The binder covered a surface of an insect (Hemiptera) peptidylprolyl isomerase where strands rich in aromatic side chains met two loops, one of them rich in proline. The binder was a nanobody of 116 residues, numbered here sequentially along its chain, as is the target. All structures and effects on binding came from computation, with no laboratory measurement behind them.

Target sequence: MIQVCKLLYHDRIKSNWFNIINYTKKSFHFKSCEFKDFKTTNNIASSKKKTLEGGVIIQDLKVGIGAMAKNGKQVSVYYTGYLKGSNKIFDSITQSNGFQFKLGRGEVIKGWDVGVVGMKVGGKRIITCPPDSAYGSKGSPPNIPPNSTLIFDIEMIGIK

Starting nanobody: EVKLVESGGGLVQPGGSLRLSCAASGSISNFLRMGWYRQTPGKQRDLVADIGRGGLTNYGDSVKGRFTISRDNTKNTVYLQMNSLKPEDTAVYYCYGLTFAGREYWGQGTQVTVSS

Folding the sequences together gives this model.
Amino acid sequence: MIQVCKLLYHDRIKSNWFNIINYTKKSFHFKSCEFKDFKTTNNIASSKKKTLEGGVIIQDLKVGIGAMAKNGKQVSVYYTGYLKGSNKIFDSITQSNGFQFKLGRGEVIKGWDVGVVGMKVGGKRIITCPPDSAYGSKGSPPNIPPNSTLIFDIEMIGIK
Amino acid sequence: EVKLVESGGGLVQPGGSLRLSCAASGSISNFLRMGWYRQTPGKQRDLVADIGRGGLTNYGDSVKGRFTISRDNTKNTVYLQMNSLKPEDTAVYYCYGLTFAGREYWGQGTQVTVSS
Repeated sequence: MIQVCKLLYHDRIKSNWFNIINYTKKSFHFKSCEFKDFKTTNNIASSKKKTLEGGVIIQDLKVGIGAMAKNGKQVSVYYTGYLKGSNKIFDSITQSNGFQFKLGRGEVIKGWDVGVVGMKVGGKRIITCPPDSAYGSKGSPPNIPPNSTLIFDIEMIGIK
Repeated sequence: EVKLVESGGGLVQPGGSLRLSCAASGSISNFLRMGWYRQTPGKQRDLVADIGRGGLTNYGDSVKGRFTISRDNTKNTVYLQMNSLKPEDTAVYYCYGLTFAGREYWGQGTQVTVSS
């Protein structure tokens, strides 16, 4: 049980320093080291990154249950987005109905249309989006500078 | 087709207040950020304020403390409460929207004039 707490703490500090503050209400039990079924509580948590099309990197913190997010589905998510490097948060929705969009339809940046696929409800995933899968060389100043890599903590809360 | 439609501009005396509104119409409803820029003749558009879907705000230095931006995501509407208005706030105010996909939309502008 001590290894699980150490791994989650170490991984969160390495990759999601600011997100710990925004994420903690629902998953703070990891910091308290509450004893649960280790595999159920820590499914592939923070141990493995996967590189997808467009250089998008995903890392599952928690694997959800039930239906899988696929292109064409209407999904609802909680998210926090921040700039890699500065770790400044540029937007966050973590309450109520979250943010809803149709996956795979260009309603969001490419990094999300690629990186959200395969999530299940209750799943938590870190999605790292290089500029070409985000807002590119143009960015969206002042909030998102040119050539920004973006990191998103995403929780899947609904799939329809 | 998406349109941003501003309202609430006009003439006001120094020290007065105005409230601008901007509603998005059309099929697009997923703006990451909405806000306001302003422009005086011969100058570039300057950020007045913007607000993210989750409520995070930015303000231009000259309006900080006097202007308040807010947003209703269910109506795709952004509001700018402008208090303690000064003659230097006179400009055309443009509604701005950035979608989650990175597309930018601009309103046609509404005139705000602050003069005695």

At the start, the binder's CDR3 placed Phe100 among target Tyr79, Phe99 and Val108. CDR2 lay along the target strand from Ile89 to Ile93 and reached target Asn143, while Leu32 of CDR1 rested against target Asp91 and Tyr135. Each mutant was built on the best design so far, called the baseline, and compared with it. Swaps always refer to the binder.

## Mutant 1: R53H, N58D, G102S

What R53H, N58D and G102S together produced was much weaker predicted binding. In CDR2, Arg53 had lain against target Ile93 and Phe99. The shorter histidine kept Ile93 and a backbone hydrogen bond to target Asp91, but missed Phe99, as did the binder's Asn30. Asp58 lost the hydrogen bond that Asn58 had made to target Asn143, perhaps because a carboxylate cannot donate one as an amide can. Ser102 in CDR3 gained packing on target Tyr135, but the gains evidently fell short of the losses. No single swap could be blamed, and none was kept.

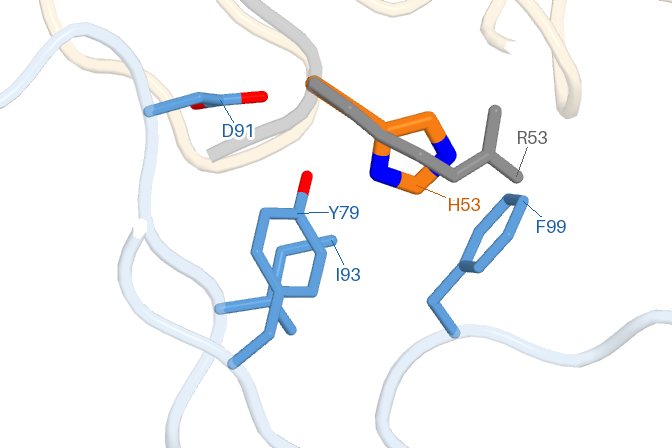
R53H near target Tyr79, Asp91, Ile93 and Phe99, with the old side chain gray, the new one orange and target residues blue. The close-ups each come from a single predicted structure, whose polar contacts are dashed; only those that persist from model to model count as bonds in the text.

## Mutant 2: L56G

L56G was expected to weaken the complex greatly. Leu56 in CDR2 had packed against target Ile89, Phe90 and Asp91, and with glycine the model could not place the binder reliably. Removing the side chain probably took away nonpolar cover for that strand and loosened the loop. Leucine stayed.

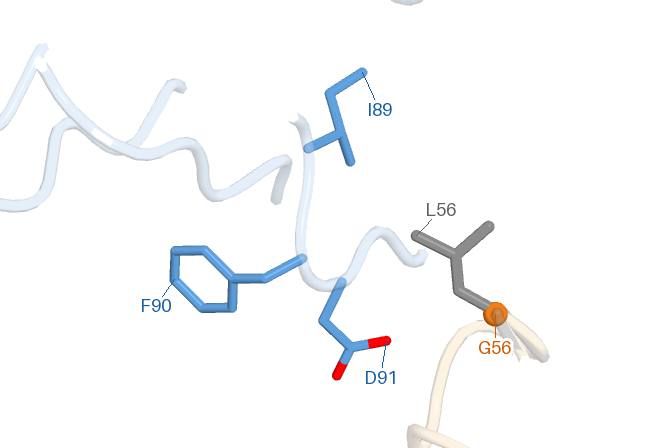
L56G laid onto the baseline pose, beside target Ile89, Phe90 and Asp91.

## Mutant 3: G55I

In the prediction, G55I left the nanobody binding far less tightly. Gly55 in CDR2 had only grazed target Asp91, yet the mutant had no dependable binding pose, and contacts alone did not explain why. Glycine allows backbone angles that a branched residue resists, so isoleucine may have distorted the turn. The swap was dropped.

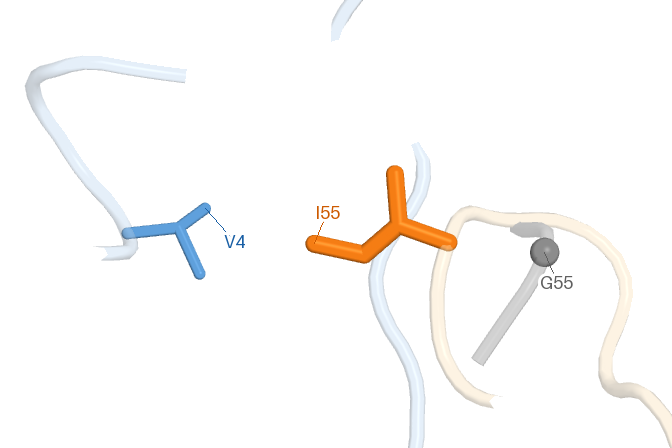
G55I, drawn with target Val4.

## Mutant 4: L56K

For modelled binding, L56K was very harmful. Leucine's packing on target Ile89, Phe90 and Asp91 gave way to an uncertain pose. Although lysine could in principle pair with Asp91, a flexible, charged chain was apparently a poor substitute for a compact hydrophobic one. The baseline stood.

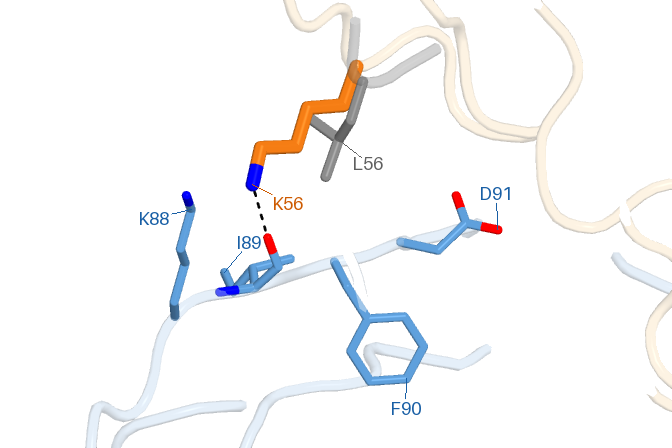
L56K with target Lys88, Ile89, Phe90 and Asp91.

## Mutant 5: Y96L

Against the baseline, Y96L was predicted to give a poorer binder. Tyr96, at the base of CDR3, had just brushed target Ser140, and leucine made no lasting contact. Elsewhere, the binder's Leu32 left target Tyr135, and its Arg33 let go of target Phe90 and Asn143, although new packing appeared on target Pro142 and Trp112. The ring may have supported neighboring binder residues more than it bound the target itself. Tyrosine was retained.

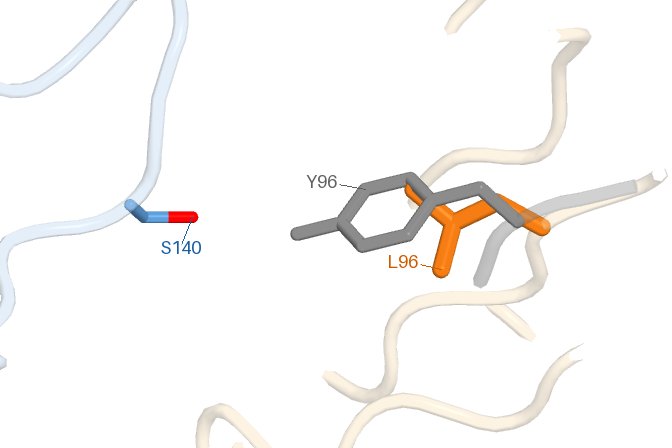
Y96L beside target Ser140.

## Mutant 6: S29T, L32R, L98Q

What S29T, L32R and L98Q produced was tighter predicted binding. Position 29 in CDR1 made no stable contact as either serine or threonine. Leu32 had simply packed on target Asp91 and Tyr135, whereas arginine formed a salt bridge with Asp91 and hydrogen bonds to target Tyr135 and Ser140. In CDR3, Gln98 kept leucine's packing on Ser140 and added a hydrogen bond to it.

A carboxylate and nearby hydroxyl groups offer partners that leucine cannot use, so polar side chains plausibly suited this patch better. The gain came despite the loss of hydrogen bonds from the binder's Arg33 to target Phe90 and from its Asp50 to target Asn143. The credit could not be divided among the swaps, and all three entered the new baseline.

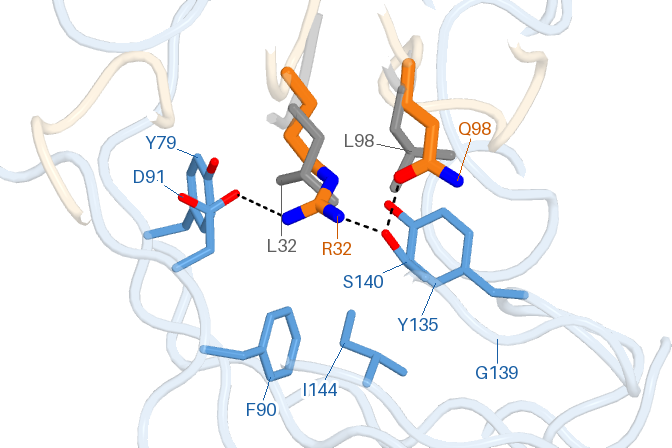
L32R and L98Q among target Tyr79, Phe90, Asp91, Tyr135, Ser140 and Ile144.

## Mutant 7: F100Y

F100Y was expected to strengthen the complex. Tyrosine preserved phenylalanine's packing on target Tyr79, Phe99 and Val108, along with the backbone hydrogen bond to target Tyr135. It added a hydrogen bond to Tyr79, and a backbone pairing with target Ile109, seen in the starting design, returned. The likely lesson was that this largely hydrophobic pocket also offered a polar partner, which a hydroxyl could reach without sacrificing the ring. This mutant became the baseline.

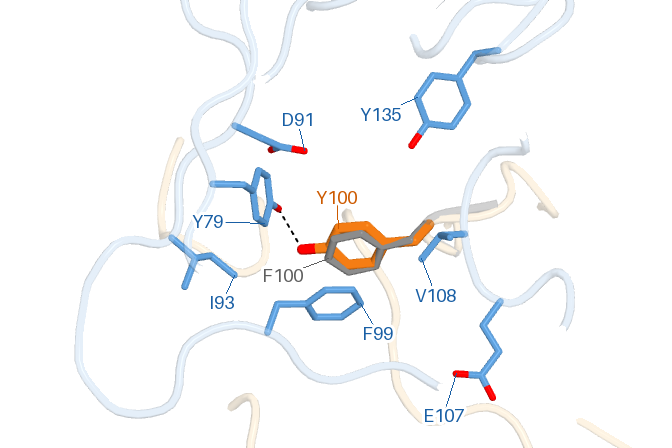
F100Y with target Tyr79, Asp91, Ile93, Phe99, Glu107, Val108 and Tyr135.

## Mutant 8: N30Y, N58D, Y100V

By the model's estimate, N30Y, N58D and Y100V left the nanobody binding much less tightly. No reliable pose emerged. Asn30 had touched target Phe99 and bonded to the backbone of target Gln100, while Asn58 had engaged target Pro142 and Asn143. Valine was probably too short to fill the pocket of the binder's Tyr100 and had no hydroxyl for target Tyr79, but either asparagine swap could also have contributed. All three were discarded.

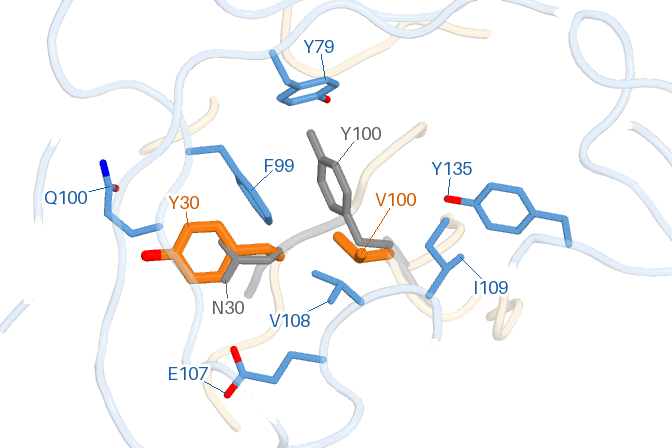
Y100V and N30Y laid onto the baseline pose, with target Tyr79, Phe99, Gln100, Val108, Ile109 and Tyr135.

## Mutant 9: L56I

For predicted binding, L56I was essentially inconsequential. In this baseline, Leu56 only skimmed target Ile89, Phe90, Asp91 and Asn143. Isoleucine packed on Phe90 and Asp91, but the closer contact brought no clear benefit. Set beside the earlier glycine and lysine mutants, this suggested that a medium-sized hydrophobic side chain mattered more than its exact shape. The baseline kept leucine.

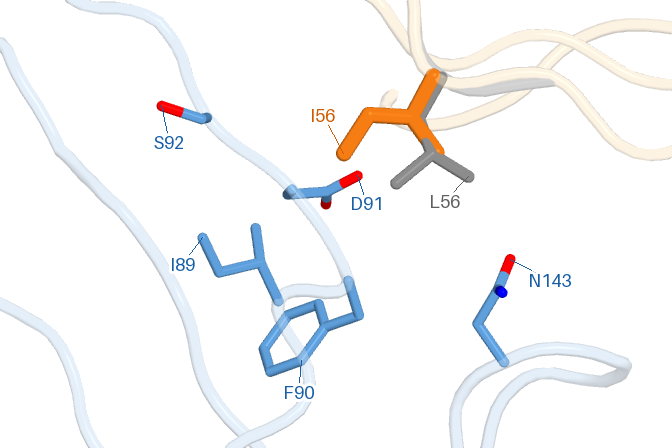
L56I next to target Ile89, Phe90, Asp91, Ser92 and Asn143.

## Mutant 10: D50E, R53Y, A101Q

Compared with the baseline, D50E, R53Y and A101Q were predicted to give a far poorer binder. Asp50 in CDR2 had sat at the edge of target Pro141 and Pro142, Arg53 on target Ile93 and Phe99, and Ala101 in CDR3 against target Val108. The mutant could not be positioned with confidence. Longer chains at 50 and 101 may have crowded the interface, or a rigid ring may have failed to follow arginine's path. The causes could not be separated, and the baseline was unchanged.

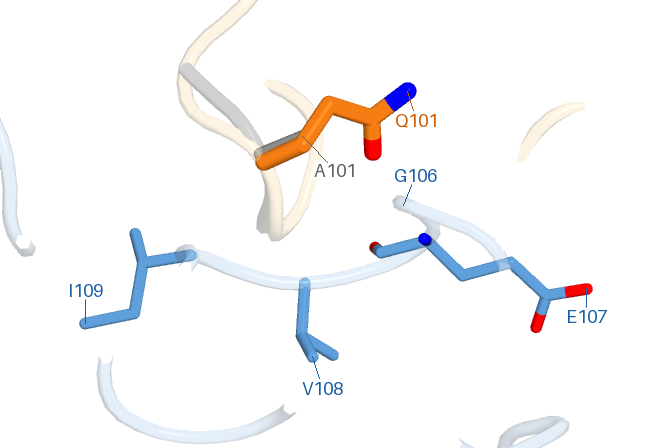
A101Q beside target Gly106, Glu107, Val108 and Ile109.

## Mutant 11: R32I, G54N, L56F

What R32I, G54N and L56F yielded was much weaker computed binding. The pose became uncertain. Isoleucine could not reproduce Arg32's salt bridge to target Asp91 or its hydrogen bonds to target Tyr135 and Ser140, which offered one plausible cause. The other swaps added bulk to CDR2, where Gly54 had lightly touched target Ser92 and Ile93 and Leu56 had skimmed the same strand. None was carried forward.

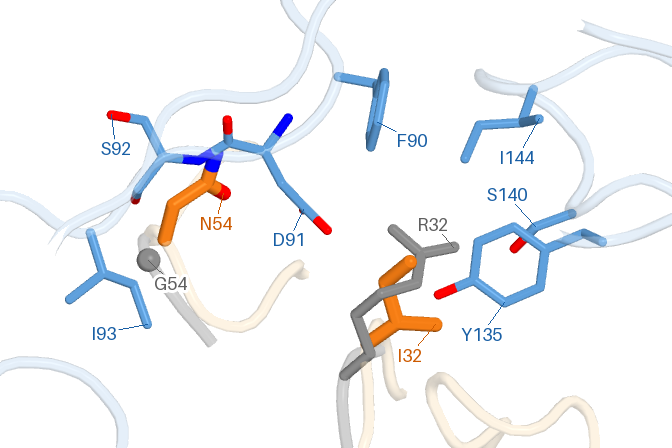
R32I and G54N laid onto the baseline pose, with target Phe90, Asp91, Ser92, Ile93, Tyr135 and Ser140.

## Mutant 12: Y100M

Y100M was expected to weaken the complex. Methionine still packed on target Tyr79, Phe99 and Val108, kept the backbone hydrogen bonds to target Ile109 and Tyr135, and even reached target Trp112. It lacked the ring and the hydrogen bond to Tyr79. As with the comparison of phenylalanine and tyrosine, this implied that hydrophobic filling was only part of what the pocket rewarded. Tyrosine remained.

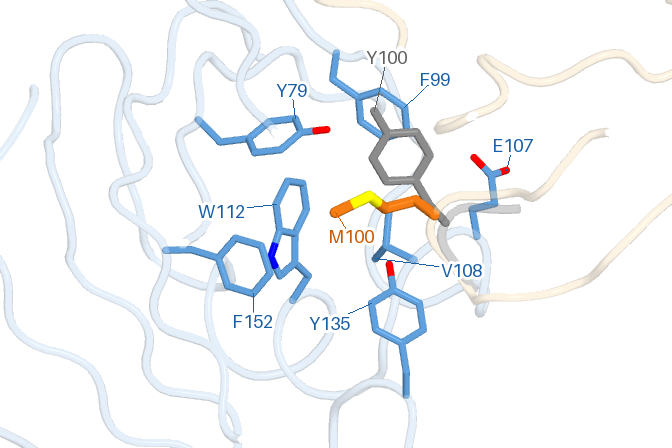
Y100M among target Tyr79, Phe99, Val108, Trp112, Tyr135 and Phe152.

## Mutant 13: L56F, N58Y, G102N

According to the model, L56F, N58Y and G102N left the nanobody binding far less tightly. Phe56 packed on target Ile89 and Ser92, and Asn102 on target Tyr135, where the old residues had made only glancing contact. Tyr58 kept target Pro142 but lost the hydrogen bond to target Asn143. Farther away, the binder's Asn30 and Arg53 both came off target Phe99, and its Tyr100 lost the backbone bond to Tyr135. The larger side chains may together have shifted the binder, trading established contacts for less useful ones. The set was rejected.

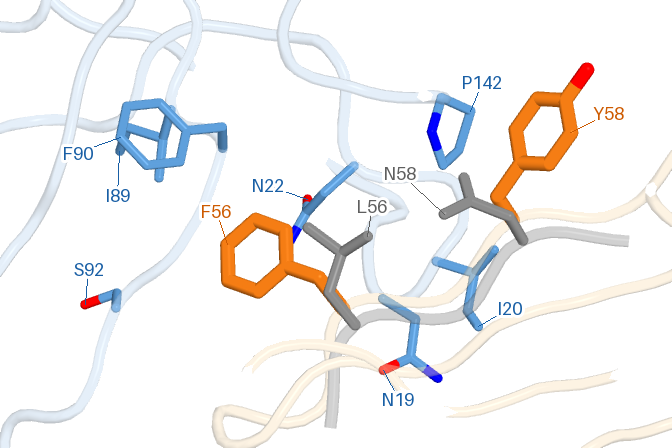
L56F and N58Y with target Ile89, Phe90, Ser92 and Pro142.

## Mutant 14: D50W, G54F, G102L

For modelled binding, D50W, G54F and G102L were severely harmful. The original residues had made only faint contact: Asp50 with target Pro141 and Pro142, Gly54 with target Ser92 and Ile93, and Gly102 with target Tyr135. With large hydrophobic replacements, no trustworthy pose was found. Faint contact need not mean spare room, and crowding or backbone strain was a reasonable guess. The baseline held.

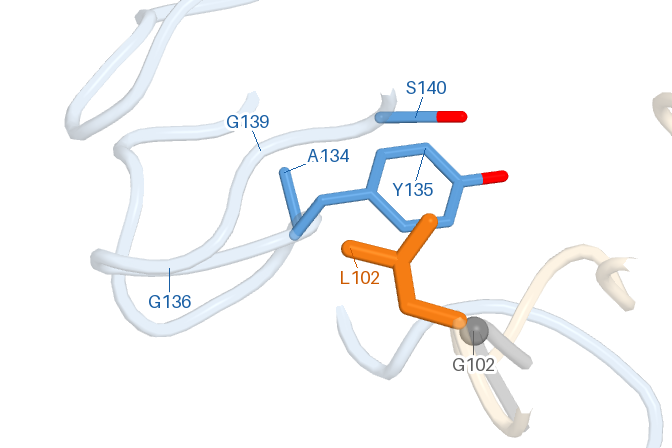
G102L laid onto the baseline pose, near target Ala134, Tyr135, Gly136, Gly139 and Ser140.

## Mutant 15: G52L

Against the baseline, G52L was predicted to give a better binder. Gly52 in CDR2 had made no consistent contact, whereas leucine packed on target Asp91. The binder's Arg33 also gained a hydrogen bond to the backbone of target Pro141. This glycine apparently bordered usable space, and leucine may have filled it beside the salt bridge between binder Arg32 and target Asp91. The swap was kept.

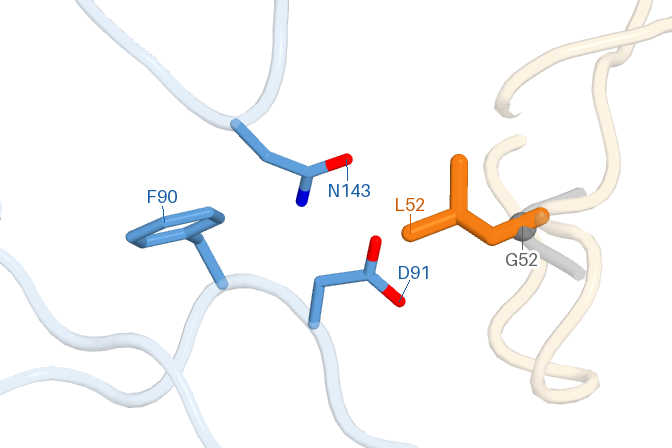
G52L beside target Phe90, Asp91 and Asn143.

## What the target favored

The best design overall was mutant 15, carrying S29T, L32R, G52L, L98Q and F100Y. Its modelled interface was confident, and it was predicted to bind far better than the start.

Final nanobody: EVKLVESGGGLVQPGGSLRLSCAASGSITNFRRMGWYRQTPGKQRDLVADILRGGLTNYGDSVKGRFTISRDNTKNTVYLQMNSLKPEDTAVYYCYGQTYAGREYWGQGTQVTVSS

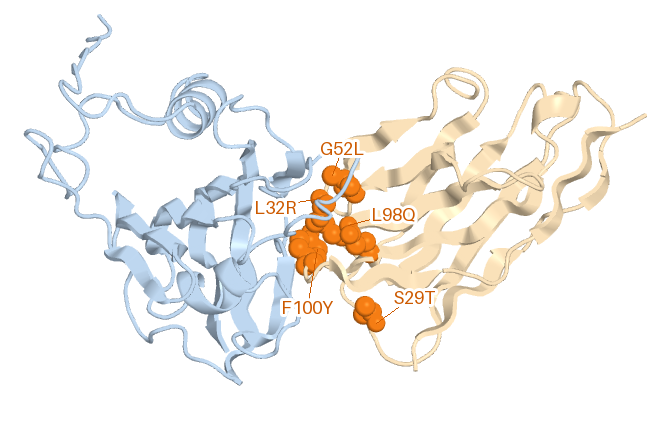
The whole final complex, with the target pale blue, the binder pale orange and side chains that differ from the start as orange spheres.

The predictions favored tyrosine at binder position 100, filling the pocket of target Tyr79, Phe99 and Val108 while hydrogen bonding to Tyr79. They favored polar partners for target Asp91, Tyr135 and Ser140, supplied by binder Arg32 and Gln98, although these were only introduced together. Leucine suited position 52, and leucine or isoleucine suited 56. Around this core, the binder retained Asn30 and Arg53 on target Phe99, Ala101 on target Val108, and Leu47 and Asn58 on target Pro142, with Asn58 also bonding to target Asn143.

The predictions argued against glycine or lysine at binder position 56, isoleucine at 55, leucine at 96 and methionine at 100. Replacing Arg53 or Asn58, or enlarging residues 50, 54, 101 or 102, was disfavored only in combinations, so those warnings were less certain. Extra bulk was best reserved for places where it could add packing without disturbing the existing contacts.